Varying a nanobody against a DUF6504 domain-containing protein

The target is a DUF6504 domain-containing protein from a Microbacteriaceae bacterium.

Target sequence: MGRIDEAVAVLVDHEGAPTLFRWREKDYQVSSRPVRWFARAEWWAGERAHRGIGSGVLEVEMWRFLATADGSKTSFELLHNSAANSWKLLRRFE

Starting nanobody, numbered sequentially rather than by an antibody scheme: QVQLVETGGGLVQAGGSLRLSCAASGNSFSNDLVGWFRQAPGKQRELVAAILSRGSPQYADSVKGRFTISRDNTKGSVYLQMNSLKPEDTAVYYCAAASGGLSRGRAAYWGRGTQVTVSS

In silico complex, binder last:
């Protein structure tokens, strides 16, 4: 229910969408068409968007989809930092 | 520093089999996503198969039922068993690994590739 903030390994297709990820020793297969949107980095996310010298607006790629593990479907929300090629699980919905 | 080494490529007749191996120095692959990609002349690199730590594999549609990816956590190796090979399977095969995102164009580590040639 609450916010998760855990790094995950993600297999990504040629369009940039997640297809498979691992979280807490379970493998989740993406089972819906993922929805993508972009969000500004919030000031509490550990980096400040600073309009000023040398800085642009920090932007993160967000994904939401259904995924299946052990026969159960769950909705997940992932954050992709494309500069670092890193992925984080942010939310789990039942 | 991790280096990936592919072995097992070669020339084989159509209908034959090959087994590719990918070994990593210094890392057992226990937490990494590992995949095999291939690139034929004049084509873009494409995913062939990928495997997570406990063996949940994904396959390209073109190889399902013929290829099997597996891993041996004791040896720190990942394998691609290729059966019923076809001429269209001819390509350079690359092993790749990542703890973050893995795609045809992005991985933390790539091997140098091994040639597979399937003659008719």

Every structure and binding change here is computed, not measured, and reflects how a prediction model rates each variant's interface.

We begin with the nanobody swaps Gln58→Leu/Ser99→Lys, and the variant scores far below the starting design. Gln58, in CDR2, packs against the target's Leu11 and Leu20 and hydrogen-bonds to its Thr19, while Ser99, in CDR3, only grazes the target. Leucine gives up that polar group and lysine adds length and charge, but the model cannot place the variant reliably, so either could be responsible.

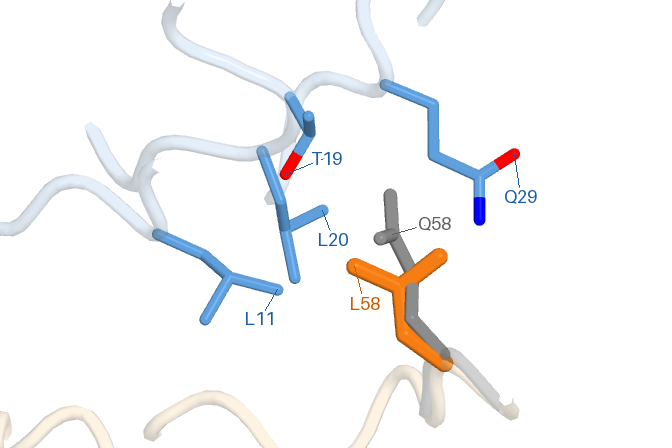
Gln58→Leu overlaid on the earlier pose near target Leu11, Thr19 and Leu20, with the old side chain gray, the new one orange and target residues blue. These views use one predicted model apiece and draw its polar contacts as dashes; a bond that most other predictions lack is treated as absent in the text.

With Leu52→Ser/Gly101→Val, predicted affinity falls sharply, and no dependable pose emerges. In the incumbent, our best design so far, Leu52 rests on the target's Leu20, Arg22 and Asp27, and the backbone of Gly101 hydrogen-bonds to target Asn85. Serine would cover less surface, and branched valine could restrict the CDR3 backbone.

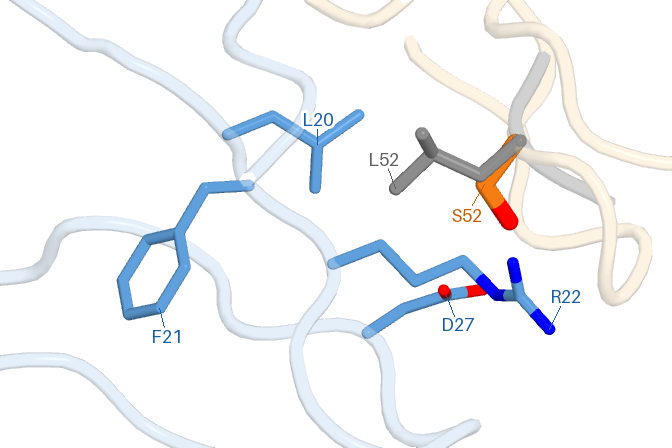
Leu52→Ser overlaid on the earlier pose beside target Leu20, Phe21, Arg22 and Asp27.

Ser56→Leu/Gly100→Arg is predicted to bind far more weakly. Ser56 hydrogen-bonds to the target's Asp27, which a leucine side chain cannot do. Gly100 pairs backbone to backbone with target Val10, an approach so close that arginine may not fit, though the variant's position is too uncertain to tell.

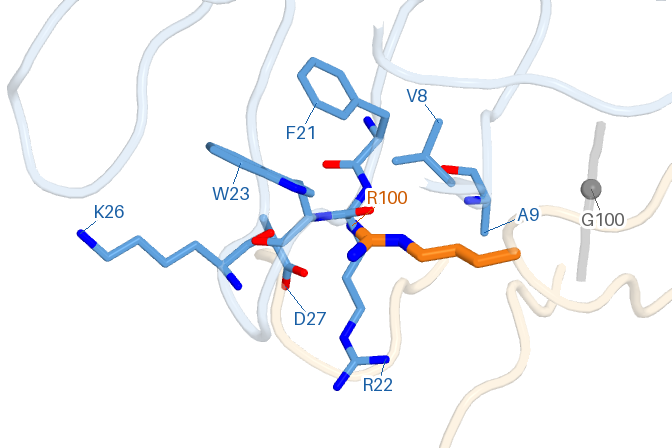
Gly100→Arg overlaid on the earlier pose, with target Val8, Ala9 and Arg22 among the residues drawn.

Next comes Leu33→Asn/Leu52→Phe, and the modelled interface deteriorates badly, leaving no trustworthy arrangement. Leu33, in CDR1, lies against the target's Val10 and Leu11, nonpolar partners that probably suit asparagine poorly. Phenylalanine keeps position 52 hydrophobic, but brings a wider, stiffer shape.

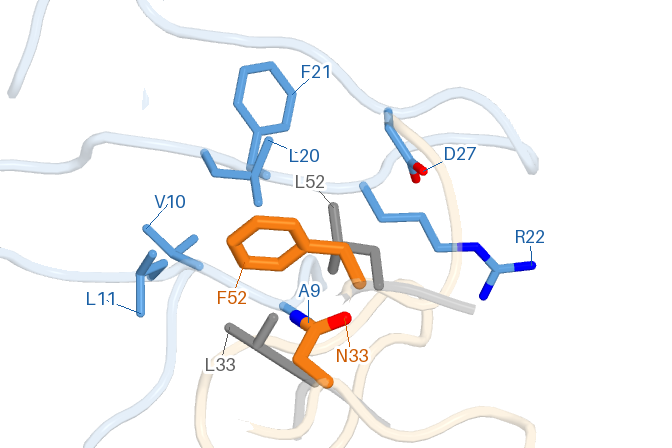
Leu33→Asn and Leu52→Phe overlaid on the earlier pose near target Val10, Leu11, Leu20 and Arg22.

Ser53→Leu/Gln58→Lys scores above the incumbent and takes its place. Ser53 had a hydrogen bond to the target's Arg22, whereas Leu53 makes no consistent contact. Lys58 keeps the packing on target Leu11 but loses glutamine's hold on Thr19 and Leu20. These are all losses, so the contacts do not explain the gain.

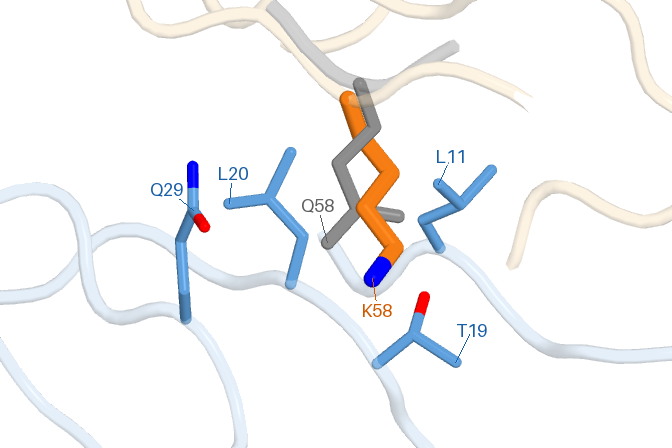
Gln58→Lys beside target Leu11, Thr19, Leu20 and Gln29.

On that background, Ser56→Val/Lys58→Gln is predicted to boost binding and becomes the incumbent, with Leu53 carried along. The returning glutamine again hydrogen-bonds to the side chain and backbone of the target's Thr19. Val56 gives up serine's bonds to target Asp27 and just brushes Gln29.

The neighbors shift too. The nanobody's Asp32 and Leu33 reach target Arg22, its Leu52 trades Arg22 for Gln29, and its Ala50 leaves target Leu11. The recovered Thr19 bonds may help, but we cannot separate them from this rearrangement.

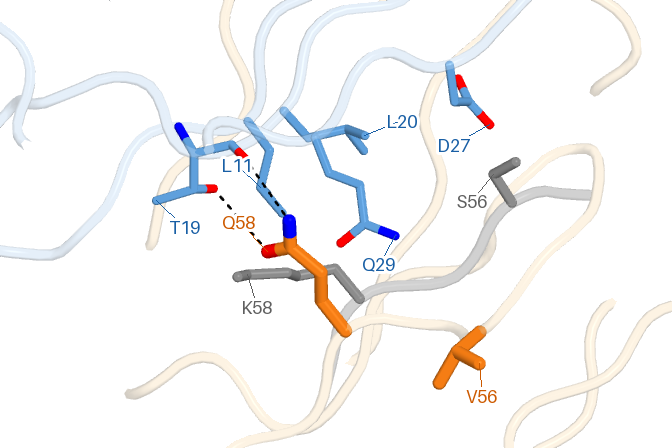
Lys58→Gln and Ser56→Val with target Leu11, Thr19, Leu20, Asp27 and Gln29.

Leu52→Tyr/Gly100→Phe lowers predicted affinity steeply, and the model settles on no pose. Leu52 now packs against the target's Leu20, Asp27 and Gln29, and Gly100 still pairs with target Val10. Aromatic rings could crowd either site.

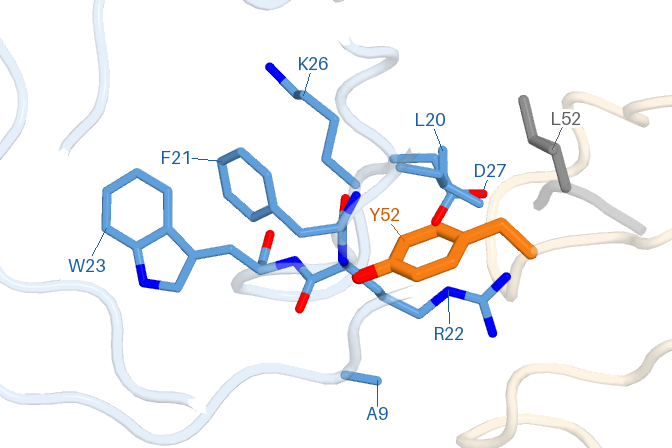
Leu52→Tyr overlaid on the earlier pose near target Leu20, Phe21, Arg22 and Asp27.

For Leu53→Phe/Gly100→Glu, the score is far below the incumbent's, without a credible complex. By now Leu53 has settled against the target's Arg22, Glu25 and Asp27, with a backbone hydrogen bond to Asp27, and a ring might disturb that fit. Gly100 has now been replaced by positive, aromatic and negative residues, which suggests that size matters more there than charge.

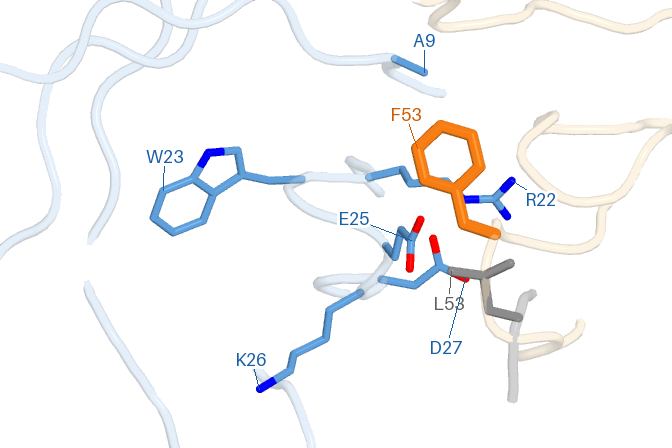
Leu53→Phe overlaid on the earlier pose near target Arg22, Glu25 and Asp27.

Gly101→Ile/Ala107→Tyr is predicted to diminish binding greatly. Both original residues sit by the target's Asn85, Gly101 bonding through its backbone and Ala107 making only glancing contact. Enlarging both may overfill this part of CDR3, but there is no reliable structure to check.

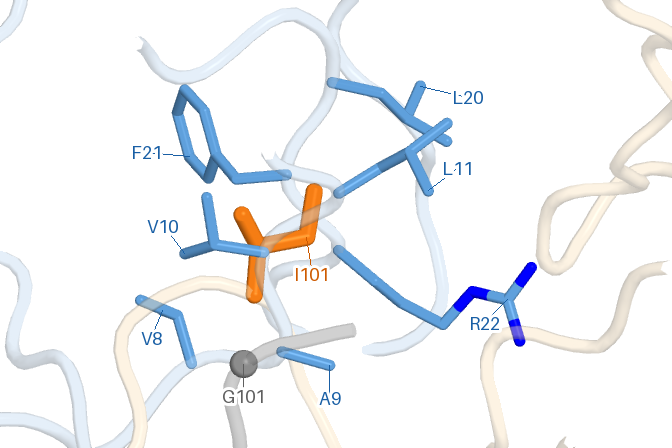
Gly101→Ile overlaid on the earlier pose, with target Ala9, Val10 and Leu11 among the residues drawn.

When we look at Ser30→Asn/Arg106→Thr, the modelled interface deteriorates severely and the placement becomes uncertain. Ser30, in CDR1, has no lasting contact with the target. Arg106, in CDR3, packs on target Asn85 and hydrogen-bonds to the backbone of Ser82 in a short helix. Threonine lacks that reach, making it the likelier cause, although neither swap is tested alone.

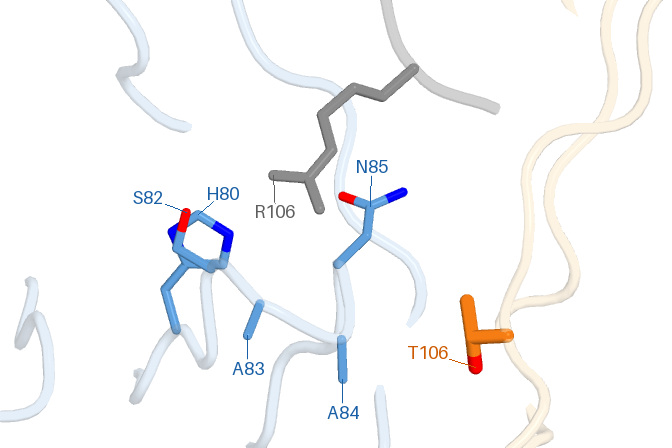
Arg106→Thr overlaid on the earlier pose beside target Ser82, Ala83, Ala84 and Asn85.

The variant Ala98→Phe/Ser99→His scores far below the incumbent and finds no convincing pose. These small CDR3 residues only skim the target, both at Ala9 and Ser99 also at Val8. Light contact need not mean spare room, and the rings may obstruct the approach or reshape the loop.

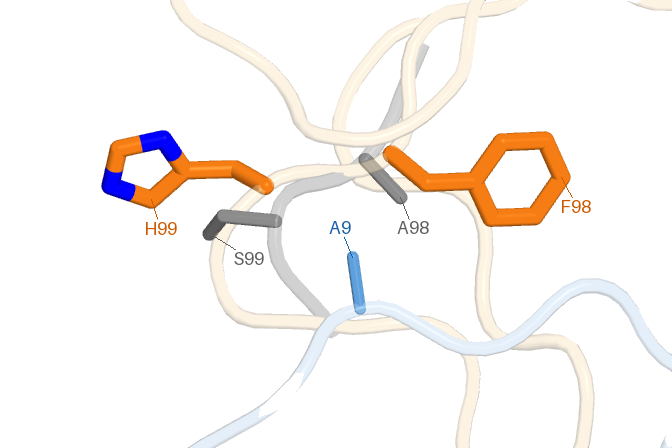
Ala98→Phe and Ser99→His overlaid on the earlier pose near target Ala9.

Predicted affinity drops heavily with Gly100→Arg/Ser103→Phe, and the docking is unresolved. Ser103 packs on the target's Val12, which might seem a welcoming partner for phenylalanine. But arginine again replaces the glycine paired with target Val10, so we learn little about position 103 itself.

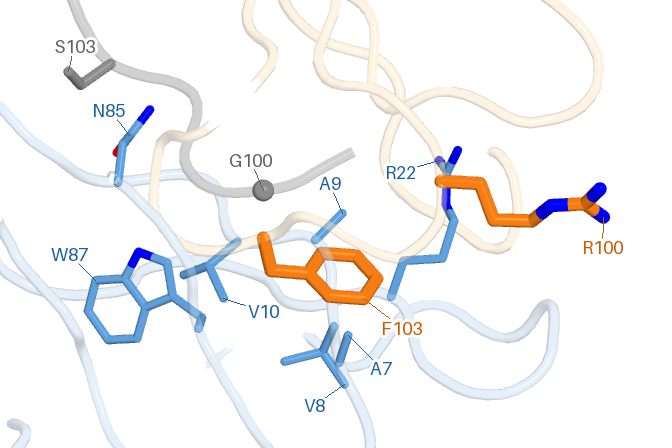
Gly100→Arg and Ser103→Phe overlaid on the earlier pose near target Ala9, Val10, Asn85 and Trp87.

Arg54→Gly/Val56→Thr is predicted to bind more tightly, and both swaps are carried forward. Arg54's salt bridge to the target's Asp70 disappears, and the backbones of Gly54 and its neighbor Gly55 hydrogen-bond to target Asp27 instead. Threonine has valine's branched shape but adds a hydroxyl, and Thr56 packs on Asp27 and bonds to it through both side chain and backbone.

Elsewhere, the nanobody's Ala50 returns to target Leu11, its Leu52 moves from target Gln29 to Phe21, and its Asp32 and Leu33 release target Arg22. A plausible reading is that a more flexible CDR2 turn cups the aspartate with hydrogen-bond donors, though the two swaps share the credit.

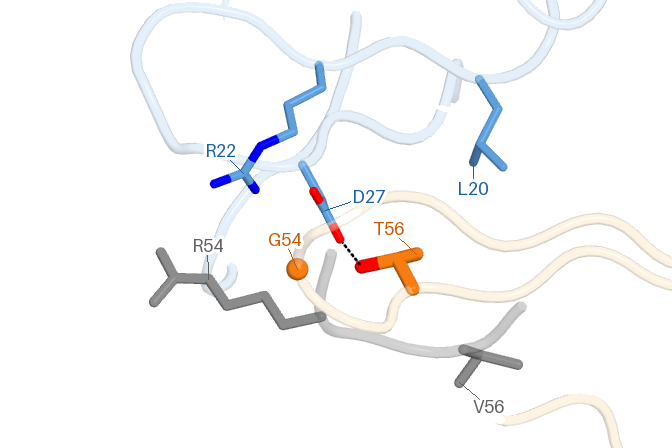
Arg54→Gly and Val56→Thr near target Leu20, Arg22 and Asp27, with the old binder overlaid on the new pose.

Gly101→Ile/Arg106→Asn scores below this new incumbent. Here there is a pose to inspect, so isoleucine can be accommodated at 101. It packs on the target's Val12 and Asn85, but glycine's backbone bonds to Asn85 are gone. Asn106 hydrogen-bonds to Asn85, while losing arginine's bonds to the backbone of target Ser82 and Ala83. The new contacts apparently do not repay the old.

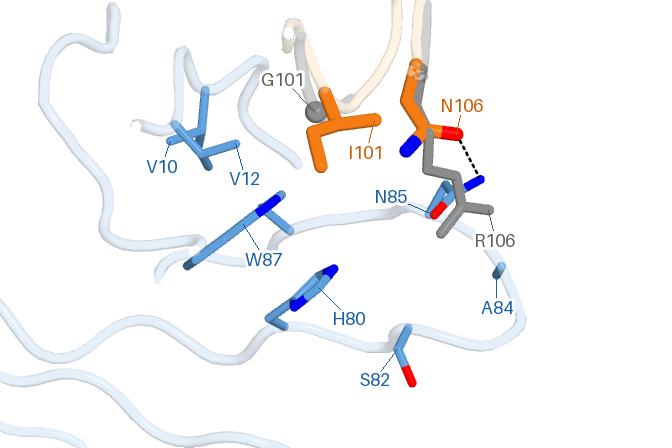
Gly101→Ile and Arg106→Asn near target Val12, Ser82, Asn85 and Trp87.

With Gly55→Arg/Gly100→Phe, the nanobody is predicted to bind much more weakly, and its orientation is left in doubt. Gly55 bonds to the target's Asp27 and Gly100 to its Val10, both through the backbone. Arginine might look attractive near an aspartate, but the turn may depend on glycine's flexibility, and the ring at 100 could account for the loss by itself.

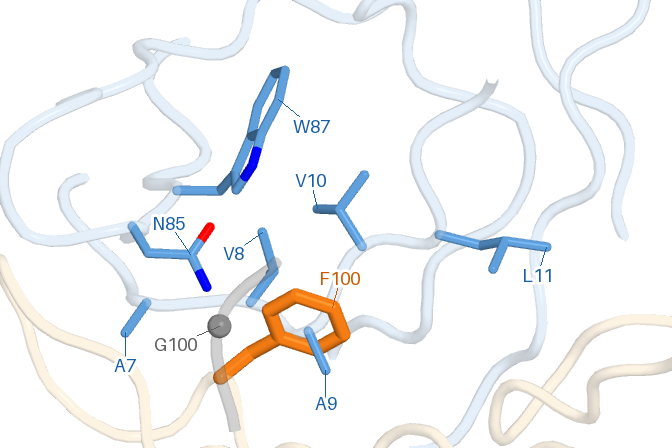
Gly100→Phe overlaid on the earlier pose near target Val8, Ala9, Val10 and Asn85.

Gly54→His/Gly101→Tyr makes the modelled interface deteriorate markedly, with no pose we can trust. The backbone bonds at stake run from Gly54 to the target's Asp27 and from Gly101 to its Asn85. Position 54 held arginine in earlier incumbents, so it can take bulk, but both swaps may make these particular bonds harder to form.

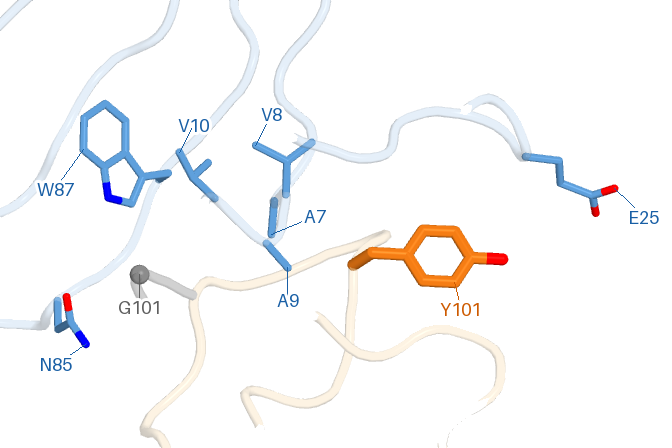
Gly101→Tyr overlaid on the earlier pose near target Val10, Asn85 and Trp87.

Ala50→Tyr/Ala107→Glu sends predicted affinity far down and yields no well-defined complex. Ala50 packs on the target's Leu11 alongside the nanobody's Leu33, Leu47 and Leu102, where tyrosine probably has little room. Glutamate also adds a charge at 107, which previously only brushed target Asn85.

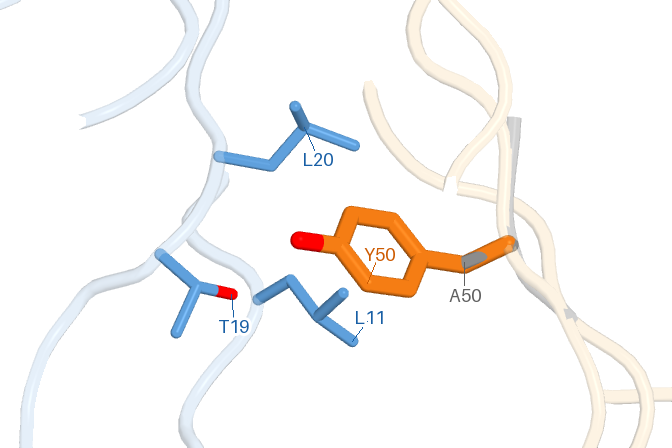
Ala50→Tyr overlaid on the earlier pose beside target Leu11, Thr19 and Leu20.

Leu52→Ser/Gly101→Leu scores far below the incumbent, although it does give a pose. Ser52 hydrogen-bonds to the target's Asp27 but loses leucine's packing on Leu20, Phe21 and Asp27, and nanobody residues 54 to 56 lose their backbone bonds to that aspartate. Leu101 packs on target Val12, Asn85 and Trp87 in place of glycine's bonds to Asn85. The nanobody's Asp32 gains packing on target Ala9 and a salt bridge to Arg22, and its Gln58 a bond to the backbone of target Thr19, yet these seem not to compensate.

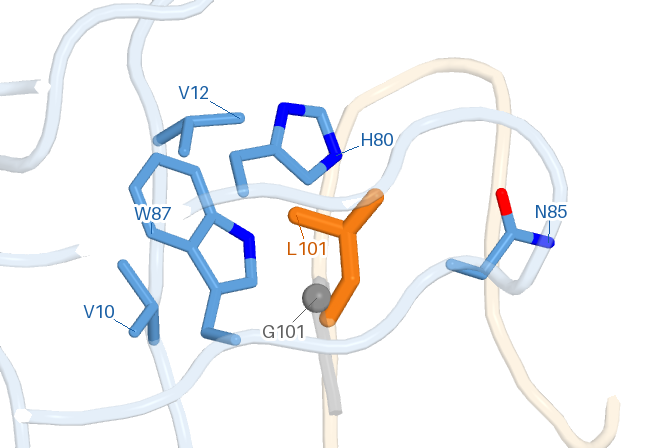
Gly101→Leu beside target Val10, Val12, Asn85 and Trp87.

The best design overall is therefore the incumbent carrying Ser53→Leu/Arg54→Gly/Ser56→Thr relative to the start, all in CDR2. It scores far above the starting nanobody, and its interface is predicted with confidence.

Its sequence is: QVQLVETGGGLVQAGGSLRLSCAASGNSFSNDLVGWFRQAPGKQRELVAAILLGGTPQYADSVKGRFTISRDNTKGSVYLQMNSLKPEDTAVYYCAAASGGLSRGRAAYWGRGTQVTVSS

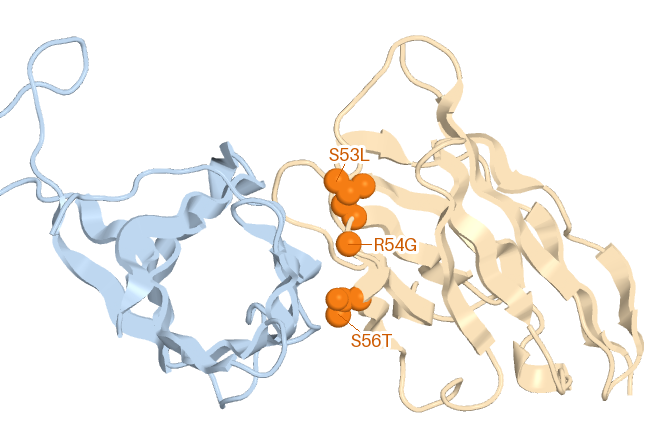
The whole final complex, with the target pale blue, the nanobody pale orange and the side chains that differ from the start as orange spheres.

So what does this target want? Along its Val10 to Val12 strand, the predictions favor backbone pairing by the nanobody's Gly100 and Leu102, with Leu33, Leu47, Ala50 and Leu102 forming a nonpolar seat for target Leu11. Nearby, they favor glycine at 101 to bond to target Asn85, and a long arginine at 106 to reach the backbone of target Ser82 and Ala83.

In CDR2, they favor leucine at 52 against target Leu20 and Phe21, leucine at 53 against target Arg22, and glutamine at 58 to bond to target Thr19. Around target Asp27, they favor a flexible turn that offers hydrogen bonds, supplied here by Gly54, Gly55 and Thr56.

The predictions disfavor replacing Gly100 or Gly101, shortening Arg106, exchanging Leu52 for serine or an aromatic, and adding bulk at the small residues 50, 98, 99 and 107. Since every variant pairs two swaps, these are patterns rather than isolated effects, best supported at 52, 100 and 101. Above all, the predictions favor preserving close backbone hydrogen bonds over adding larger side chains.